Researcher: The target is a bacterial helix-turn-helix transcriptional regulator, with the sequence MLEEGYDLPPLMLTPDEIEAAVLGAQWVSTQADPALARAAQDLIAKIAAAVPDRLRPYVLEPATRMPPRSPVATPDGLDMAHTRAWIHAGRKIRLSYADEGGRGSDRIVWPVTVAYFHTVRLLVAWCELRRDFRHFRTDRVTSADFLDERYPDRPAVLRDRWLEDMRRRWQARGAAEN

The starting design is a 76-residue minibinder: GKRRTVTLEFEVDDDDDVNDEFVVSMAADFGREYLRSNYDLDDYDIFLESATVEDALDDDGGNIKRVIATFVLVKR

This is the structural model for those sequences.
Amino acid sequence: MLEEGYDLPPLMLTPDEIEAAVLGAQWVSTQADPALARAAQDLIAKIAAAVPDRLRPYVLEPATRMPPRSPVATPDGLDMAHTRAWIHAGRKIRLSYADEGGRGSDRIVWPVTVAYFHTVRLLVAWCELRRDFRHFRTDRVTSADFLDERYPDRPAVLRDRWLEDMRRRWQARGAAEN
Amino acid sequence: GKRRTVTLEFEVDDDDDVNDEFVVSMAADFGREYLRSNYDLDDYDIFLESATVEDALDDDGGNIKRVIATFVLVKR
Repeated sequence: MLEEGYDLPPLMLTPDEIEAAVLGAQWVSTQADPALARAAQDLIAKIAAAVPDRLRPYVLEPATRMPPRSPVATPDGLDMAHTRAWIHAGRKIRLSYADEGGRGSDRIVWPVTVAYFHTVRLLVAWCELRRDFRHFRTDRVTSADFLDERYPDRPAVLRDRWLEDMRRRWQARGAAEN
Repeated sequence: GKRRTVTLEFEVDDDDDVNDEFVVSMAADFGREYLRSNYDLDDYDIFLESATVEDALDDDGGNIKRVIATFVLVKR
């Protein structure tokens, strides 16, 4: 029998946990992903409202700080909030993607995850055209059509397939202990 | 005492669509997995301390990346 409604249990946070969360949210706020940046700001506000007075300085006046400006992040060629939703939903995306020479091509992909880096983001996806996992620069996407069609695996299964593929490629060749 | 570190080497096919940050992140993830599988580190946190990424060629002349990753082992 399913419970009606869902409440999270109360969370006890240490000062270090609060500062870690605030620093992480600040980092997200500097990314070129407006929906996620707004969510990070809302998270900081919620933490500030929920902590006891004695802990509030760790949110409002933290000992740690992100620099006011990160390197310039390139704009994404697709809606990142929609992309994250499709990853969770296990649905396909049709991408128009420009190679280095500017030649466009279309492909249907099964999105696995997005990796966020300093200036760029990479969409990891199974590519139907290549029959292989690819890592697409989101700034090289020229258009995206978010399809209602689900791919045949559950998202967790697809992610496991990708990790196994990477594990085969990423075997350590040598080790030296100091 | 001395800091305890382990250095790992990886060779992977070069991929024009990925940057060195991605390569380093994969080295960190699979390096930690390797260390936990091959060393008795249940009581340790494992952090990537540094990595270098070098362009190289495989035996068939294909482009690869060689990654040298150093991890610091911190007892909990």

Where do they meet?

Modeller: The binder's first strand pairs with the target's strand from Arg173 to Asn178. Its first helix covers target Phe117, Leu122, Trp162, Met166 and Trp170, and an acidic binder loop lies by target Arg134 and Arg140. All structures and outcomes here are computed, and none has experimental support. Each step mutates the current lead, initially the starting design.

Researcher: Do Arg4 to Gln and Phe22 to Leu improve affinity?

Modeller: No, predicted affinity drops sharply, and no reliable pose emerges. Gln cannot keep Arg4's salt bridge to target Glu177, and Leu may underfill Phe22's place against target Phe117, Leu122 and His135.

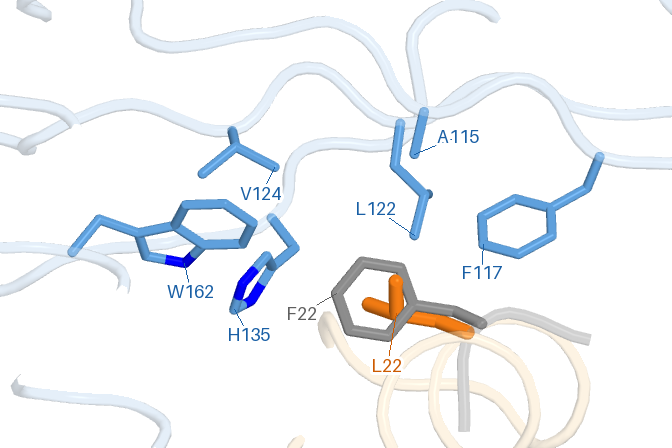
Phe22 to Leu near target Phe117, Leu122 and His135, with the old side chain gray, the new one orange and target residues blue. Each close-up shows one of several predicted models, with close polar atoms joined by dashes; the discussion ignores those that don't recur across predictions.

Researcher: Could Arg4 to Lys with Phe22 to Asn boost binding?

Modeller: No, binding is predicted to fall steeply, again without a dependable pose. Lys keeps the positive charge, so I suspect the small, polar Asn in a largely hydrophobic pocket, though neither mutation is isolated.

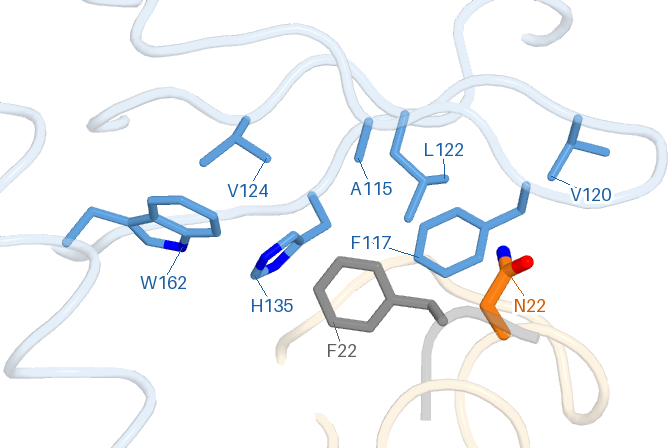
Phe22 to Asn among target Phe117, Leu122, His135 and Trp162.

Researcher: If Leu8 to Phe and Glu33 to Leu were made, would binding suffer?

Modeller: Yes, badly, in the prediction, and the binder's placement becomes uncertain. Phe adds bulk where Leu8 rests on target Ala175, while Leu gives up Glu33's salt bridge to target Arg167. Either could contribute.

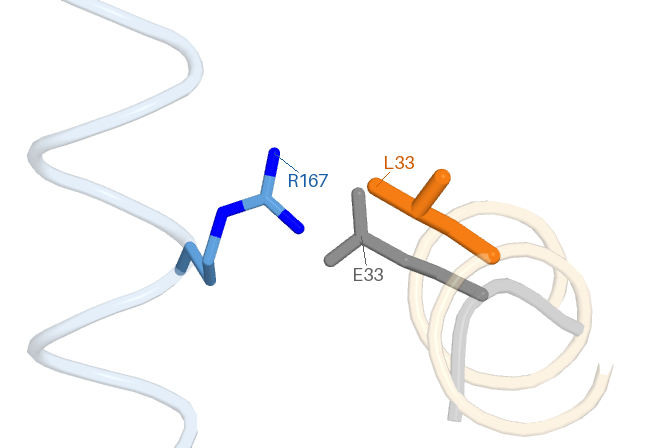
Glu33 to Leu beside target Arg167.

Researcher: Consider Phe10 to Asp with Val12 to Phe. Does that raise, lower or preserve binding?

Modeller: It preserves predicted binding, and the lead stays. Both original residues touch target Trp170. In a shifted pose, Asp10 meets target Arg169 and Trp170, and Phe12 reaches target His135 and Met166. Binder Thr7 switches its backbone pairing from target Ala176 to Arg173. The new contacts may offset those lost.

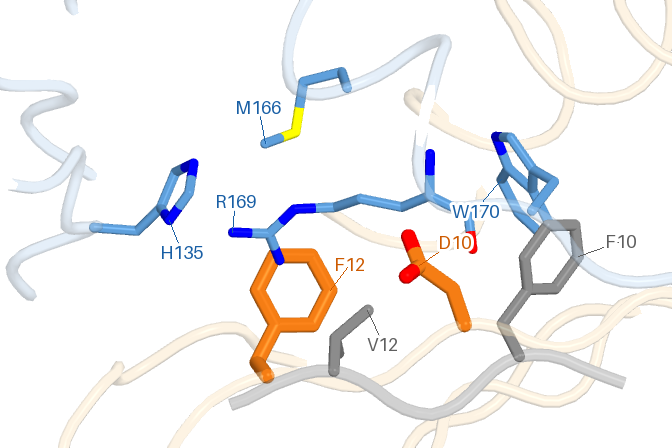
Phe10 to Asp and Val12 to Phe near target His135, Met166, Arg169 and Trp170, with the old binder laid onto the new pose.

Researcher: What happens with Leu8 to Glu and Met26 to Leu?

Modeller: Predicted binding deteriorates greatly. Glu8 still touches target Ala175, and Leu26 keeps target Trp162, Met166 and Trp170. But binder Val23 and Val67 lose that Trp170, and Val18 loses target Leu122. The new charge or the branched Leu may disturb the surrounding fit.

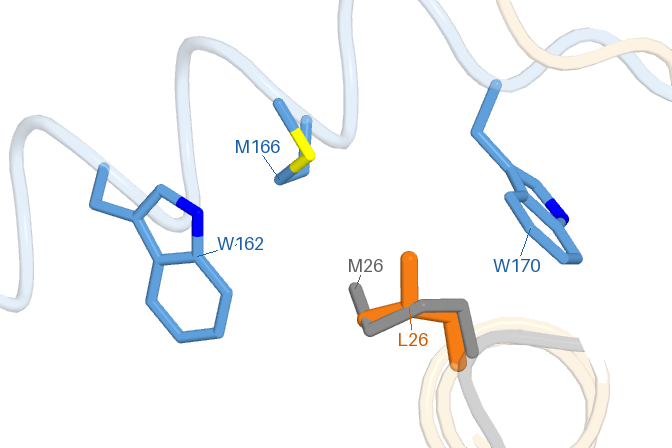
Met26 to Leu against target Trp162, Met166 and Trp170.

Researcher: Suppose Glu21 to Asp and Met26 to Lys were present. Would this be a poorer binder?

Modeller: Yes, it is predicted to be far poorer, with no trustworthy pose. The shorter Asp may miss Glu21's hydrogen bonds to target His118, and Lys would put a charge between the target's tryptophans.

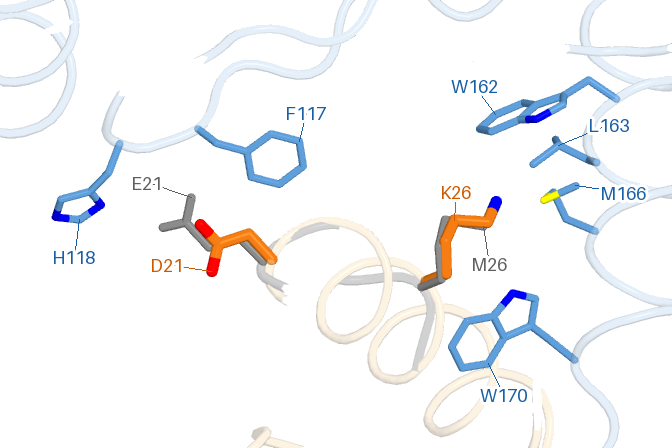
Met26 to Lys and Glu21 to Asp near target Phe117, His118, Trp162 and Trp170, with the variant laid onto the earlier pose.

Researcher: Is affinity improved by Val12 to Trp and Ala27 to Trp?

Modeller: No, expected affinity plunges, and the complex has no well-defined arrangement. Both small residues sit against target Trp170, where two more large rings probably lack room.

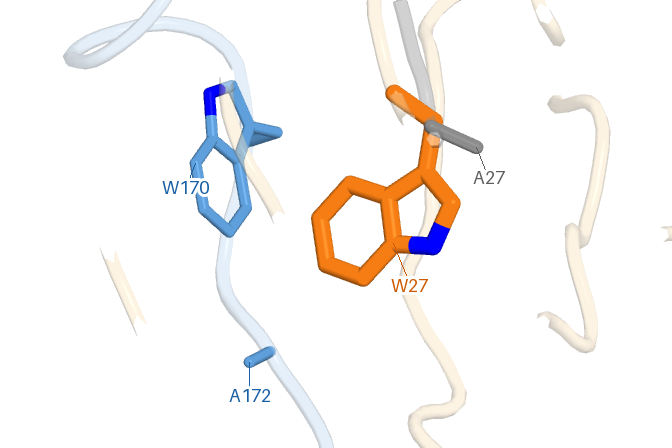
Ala27 to Trp beside target Trp170 and Ala172.

Researcher: Could Glu9 to Gly and Glu33 to Thr strengthen binding?

Modeller: No, a large loss is predicted, without a credible pose. Glu9 pairs through its backbone with target Arg173 and Gly174, and flexible Gly may loosen that strand. Thr removes the salt bridge to target Arg167 and is less suited to a helix.

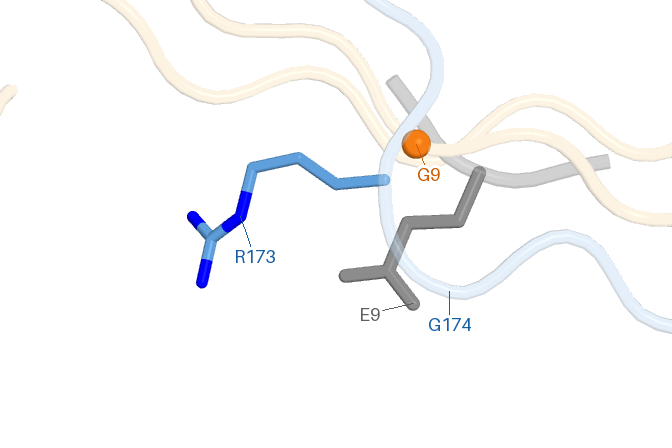
Glu9 to Gly opposite target Arg173 and Gly174.

Researcher: Would binding suffer with Thr7 to Tyr and Phe10 to Leu?

Modeller: No, it is predicted to hold steady, so neither is kept. Tyr7 retains the backbone bond to target Ala176 and adds a hydrogen bond to target Asn178. The smaller Leu10 keeps target Trp170 and Ala172 but loses Gln171, and binder Asp17 loses its salt bridge to target Arg140. Gains and losses seem to cancel.

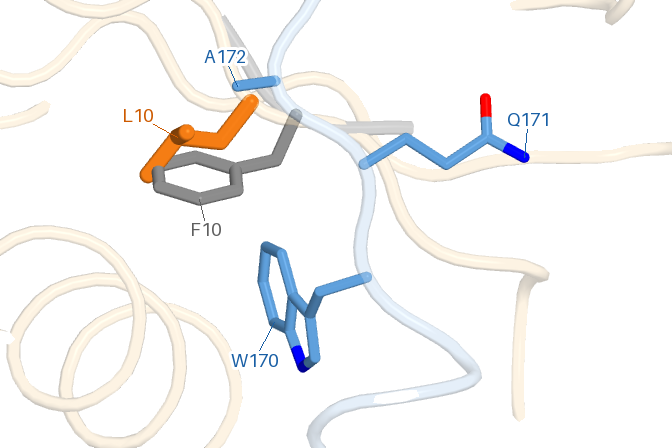
Phe10 to Leu by target Trp170, Gln171 and Ala172.

Researcher: Take Glu11 to Asp with Met26 to Phe. Is binding raised, lowered or preserved?

Modeller: Greatly lowered, by prediction. Asp11 keeps the salt bridge to target Arg173 and gains a backbone bond to target Gln171. Phe26 holds target Trp162 but loses Met166 and Trp170, suggesting that a rigid ring cannot follow the surface as flexible Met does.

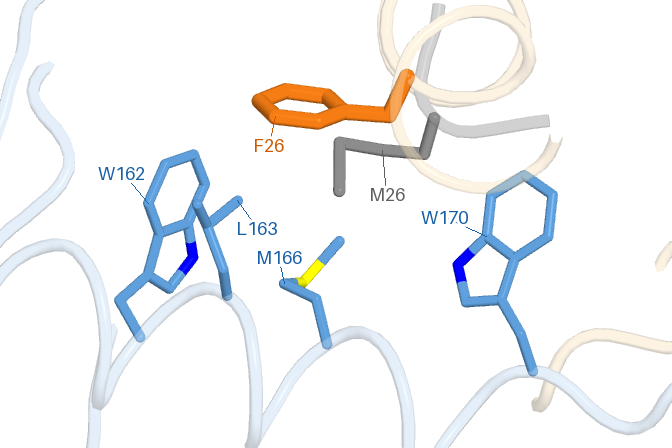
Met26 to Phe among target Trp162, Leu163, Met166 and Trp170.

Researcher: What happens when the binder carries Glu11 to Asp and Ala27 to Val?

Modeller: Modelled binding deteriorates. Asp11 still bridges to target Arg173, and Val27 still touches target Trp170. However, binder Val67 loses Trp170, perhaps displaced by the added bulk, and binder Arg66 comes near the like charge of Arg173.

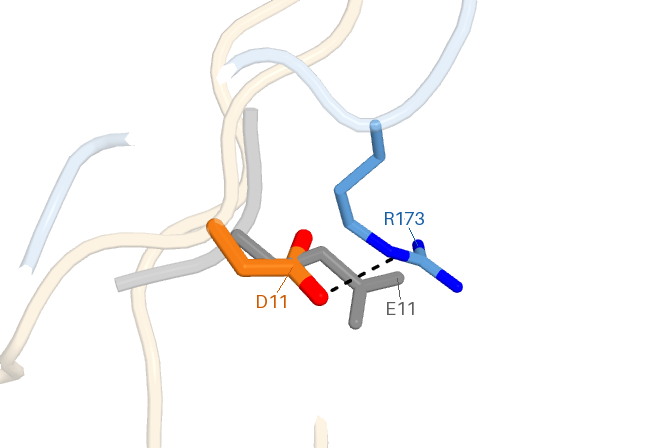
Glu11 to Asp beside target Arg173.

Researcher: Would Arg3 to Ile and Asp13 to Tyr make a poorer binder?

Modeller: Yes, a much poorer one is predicted. Arg3 only grazes target Asn178, and Asp13 and both replacements make no lasting target contact. Binder Asp16 takes over Asp17's salt bridge to target Arg134, while Asp17 nears the negative target Glu100. The contacts hardly explain so large a drop.

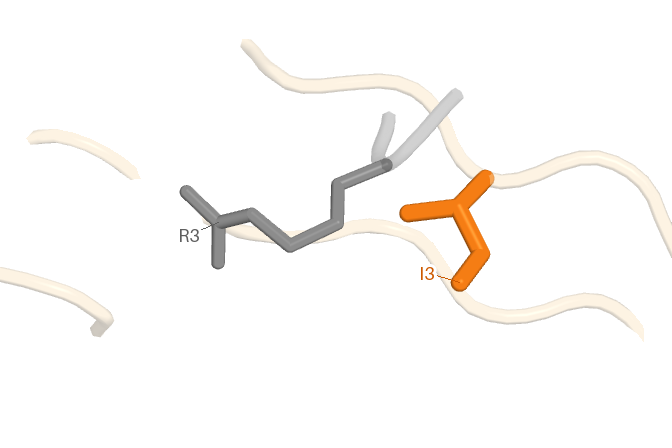
Arg3 to Ile, with no target residue close enough to draw.

Researcher: Do Glu9 to Met and Glu33 to Arg improve affinity?

Modeller: No, predicted affinity is steady, and the lead is unchanged. Met9 keeps the backbone pairing and also lies against target Arg173. Arg33 gives up target Arg167 and just brushes Leu163. That salt bridge therefore looks dispensable, at least alongside Met9, and its loss may not explain the earlier drops.

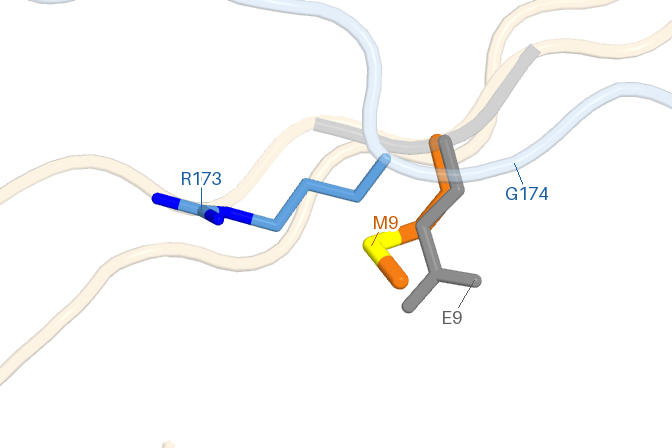
Glu9 to Met next to target Arg173 and Gly174.

Researcher: Might Phe22 to Lys with Phe30 to Trp boost binding?

Modeller: No, computed binding falls heavily, leaving the pose unresolved. Lys brings a charge into Phe22's hydrophobic pocket, and Trp may be too large for Phe30's place against target Met166, Arg167 and Trp170.

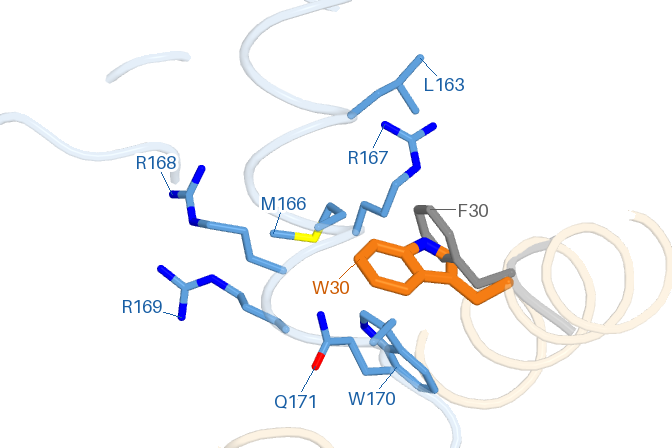
Phe30 to Trp near target Met166, Arg167 and Trp170, with the variant laid onto the earlier pose.

Researcher: If Phe10 to Tyr and Asp15 to Glu were made, would binding suffer?

Modeller: No, predicted binding improves, and this becomes the current lead. Tyr10 keeps the ring against target Trp170, Gln171 and Ala172 while adding a hydroxyl. Asp15's faint contact with target His135 disappears with Glu, and binder Ser25 now meets target Phe117. These small changes give no clear cause.

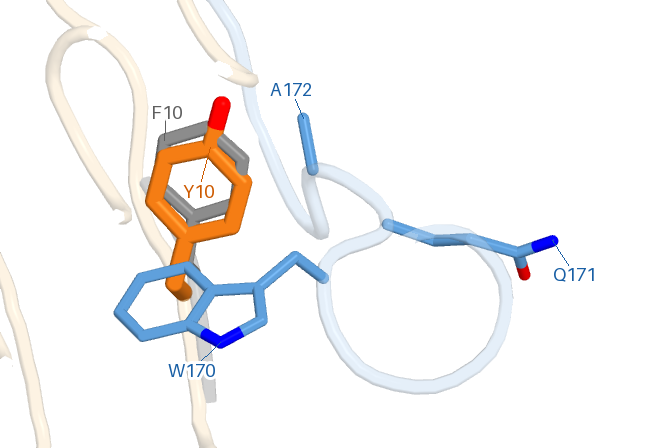
Phe10 to Tyr against target Trp170, Gln171 and Ala172.

Researcher: Consider Asn19 to Tyr and Phe30 to Glu. Which way does binding move?

Modeller: Far down, in the prediction, with no convincing pose. Asn19 only skims target Phe117, Val120 and Leu122, so Tyr might crowd them. Glu replaces Phe30's ring with a charge beside the nonpolar target Met166 and Trp170.

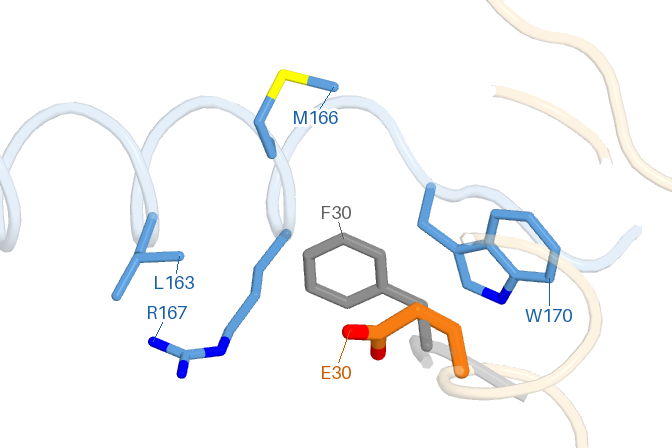
Phe30 to Glu near target Leu163, Met166, Arg167 and Trp170.

Researcher: What happens with Asp17 to Gly and Val23 to Tyr?

Modeller: Predicted binding improves, making this the current lead. Gly17 trades Asp's salt bridge to target Arg140 for a backbone hydrogen bond to target Arg137. Tyr23 keeps Val's contact with target Trp170, now offering an aromatic ring. Binder Glu15 gains a salt bridge to target Arg134 and hydrogen bonding to His135, while binder Val18 loses target Leu122 and His135. Gly may let the loop settle differently, but the mutations' effects cannot be separated.

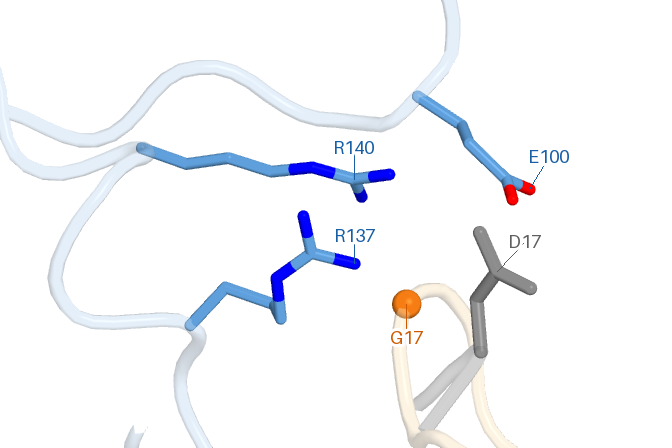
Asp17 to Gly near target Glu100, Arg137 and Arg140.

Researcher: Suppose Tyr34 to Phe and Val67 to Ser were present. Would this be a poorer binder?

Modeller: Yes, far poorer by prediction, and it cannot be placed reliably. Phe removes the hydroxyl from a ring resting on target Ala172. Polar Ser replaces Val67 against target Trp170, possibly weakening both that contact and the binder's fold.

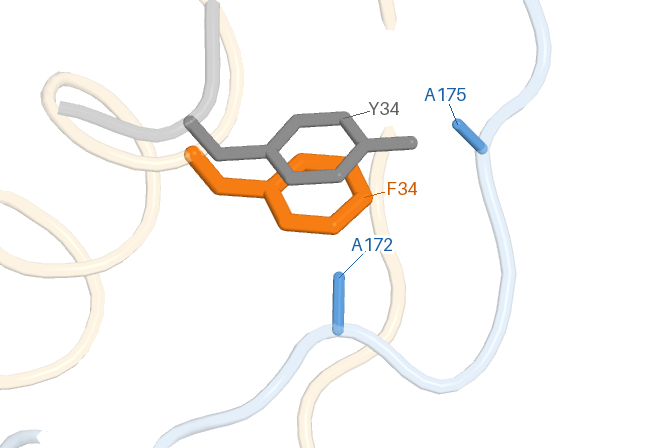
Tyr34 to Phe near target Ala172 and Ala175, with the variant laid onto the earlier pose.

Researcher: Which design is best overall?

Modeller: The one carrying Phe10 to Tyr, Asp15 to Glu, Asp17 to Gly and Val23 to Tyr. It is predicted to bind far better than the start, with a confidently modelled interface: GKRRTVTLEYEVDDEDGVNDEFYVSMAADFGREYLRSNYDLDDYDIFLESATVEDALDDDGGNIKRVIATFVLVKR

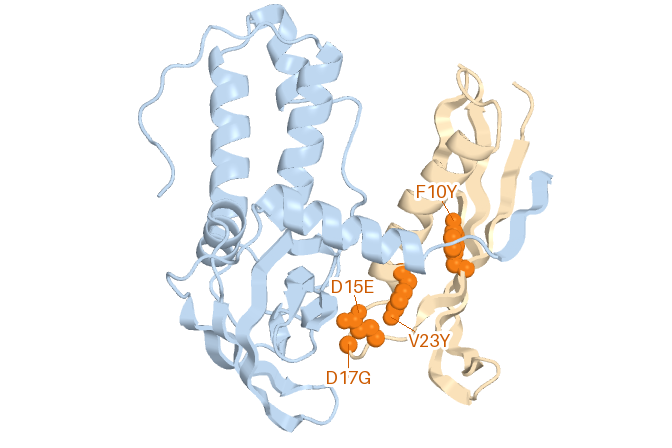
The whole final complex, with the target pale blue, the binder pale orange and side chains that differ from the start as orange spheres.

Researcher: So what does this target want from a binder?

Modeller: The predictions favor an edge strand that pairs with the target's last strand, using backbone bonds from binder positions 5, 7 and 9. They also favor a close, largely nonpolar shell around target Trp170: Tyr at binder positions 10 and 23, Val at 12 and 67, small Ala at 27, flexible Met at 26 and Phe at 30. Binder Phe22 fills the neighboring pocket by target Phe117, Leu122 and His135. In the loop, the favored combination is Gly17 with Glu15 and Asp16, which bridge to target Arg134 and Arg140 respectively.

Binder positions 7, 9, 10 and 33 tolerate some variation. The predictions disfavor replacing Phe22, Met26 or Phe30, especially with charged residues, and also enlarging Ala27 or putting Gly in the pairing strand. Since the mutations come in pairs, each single-position preference remains an inference.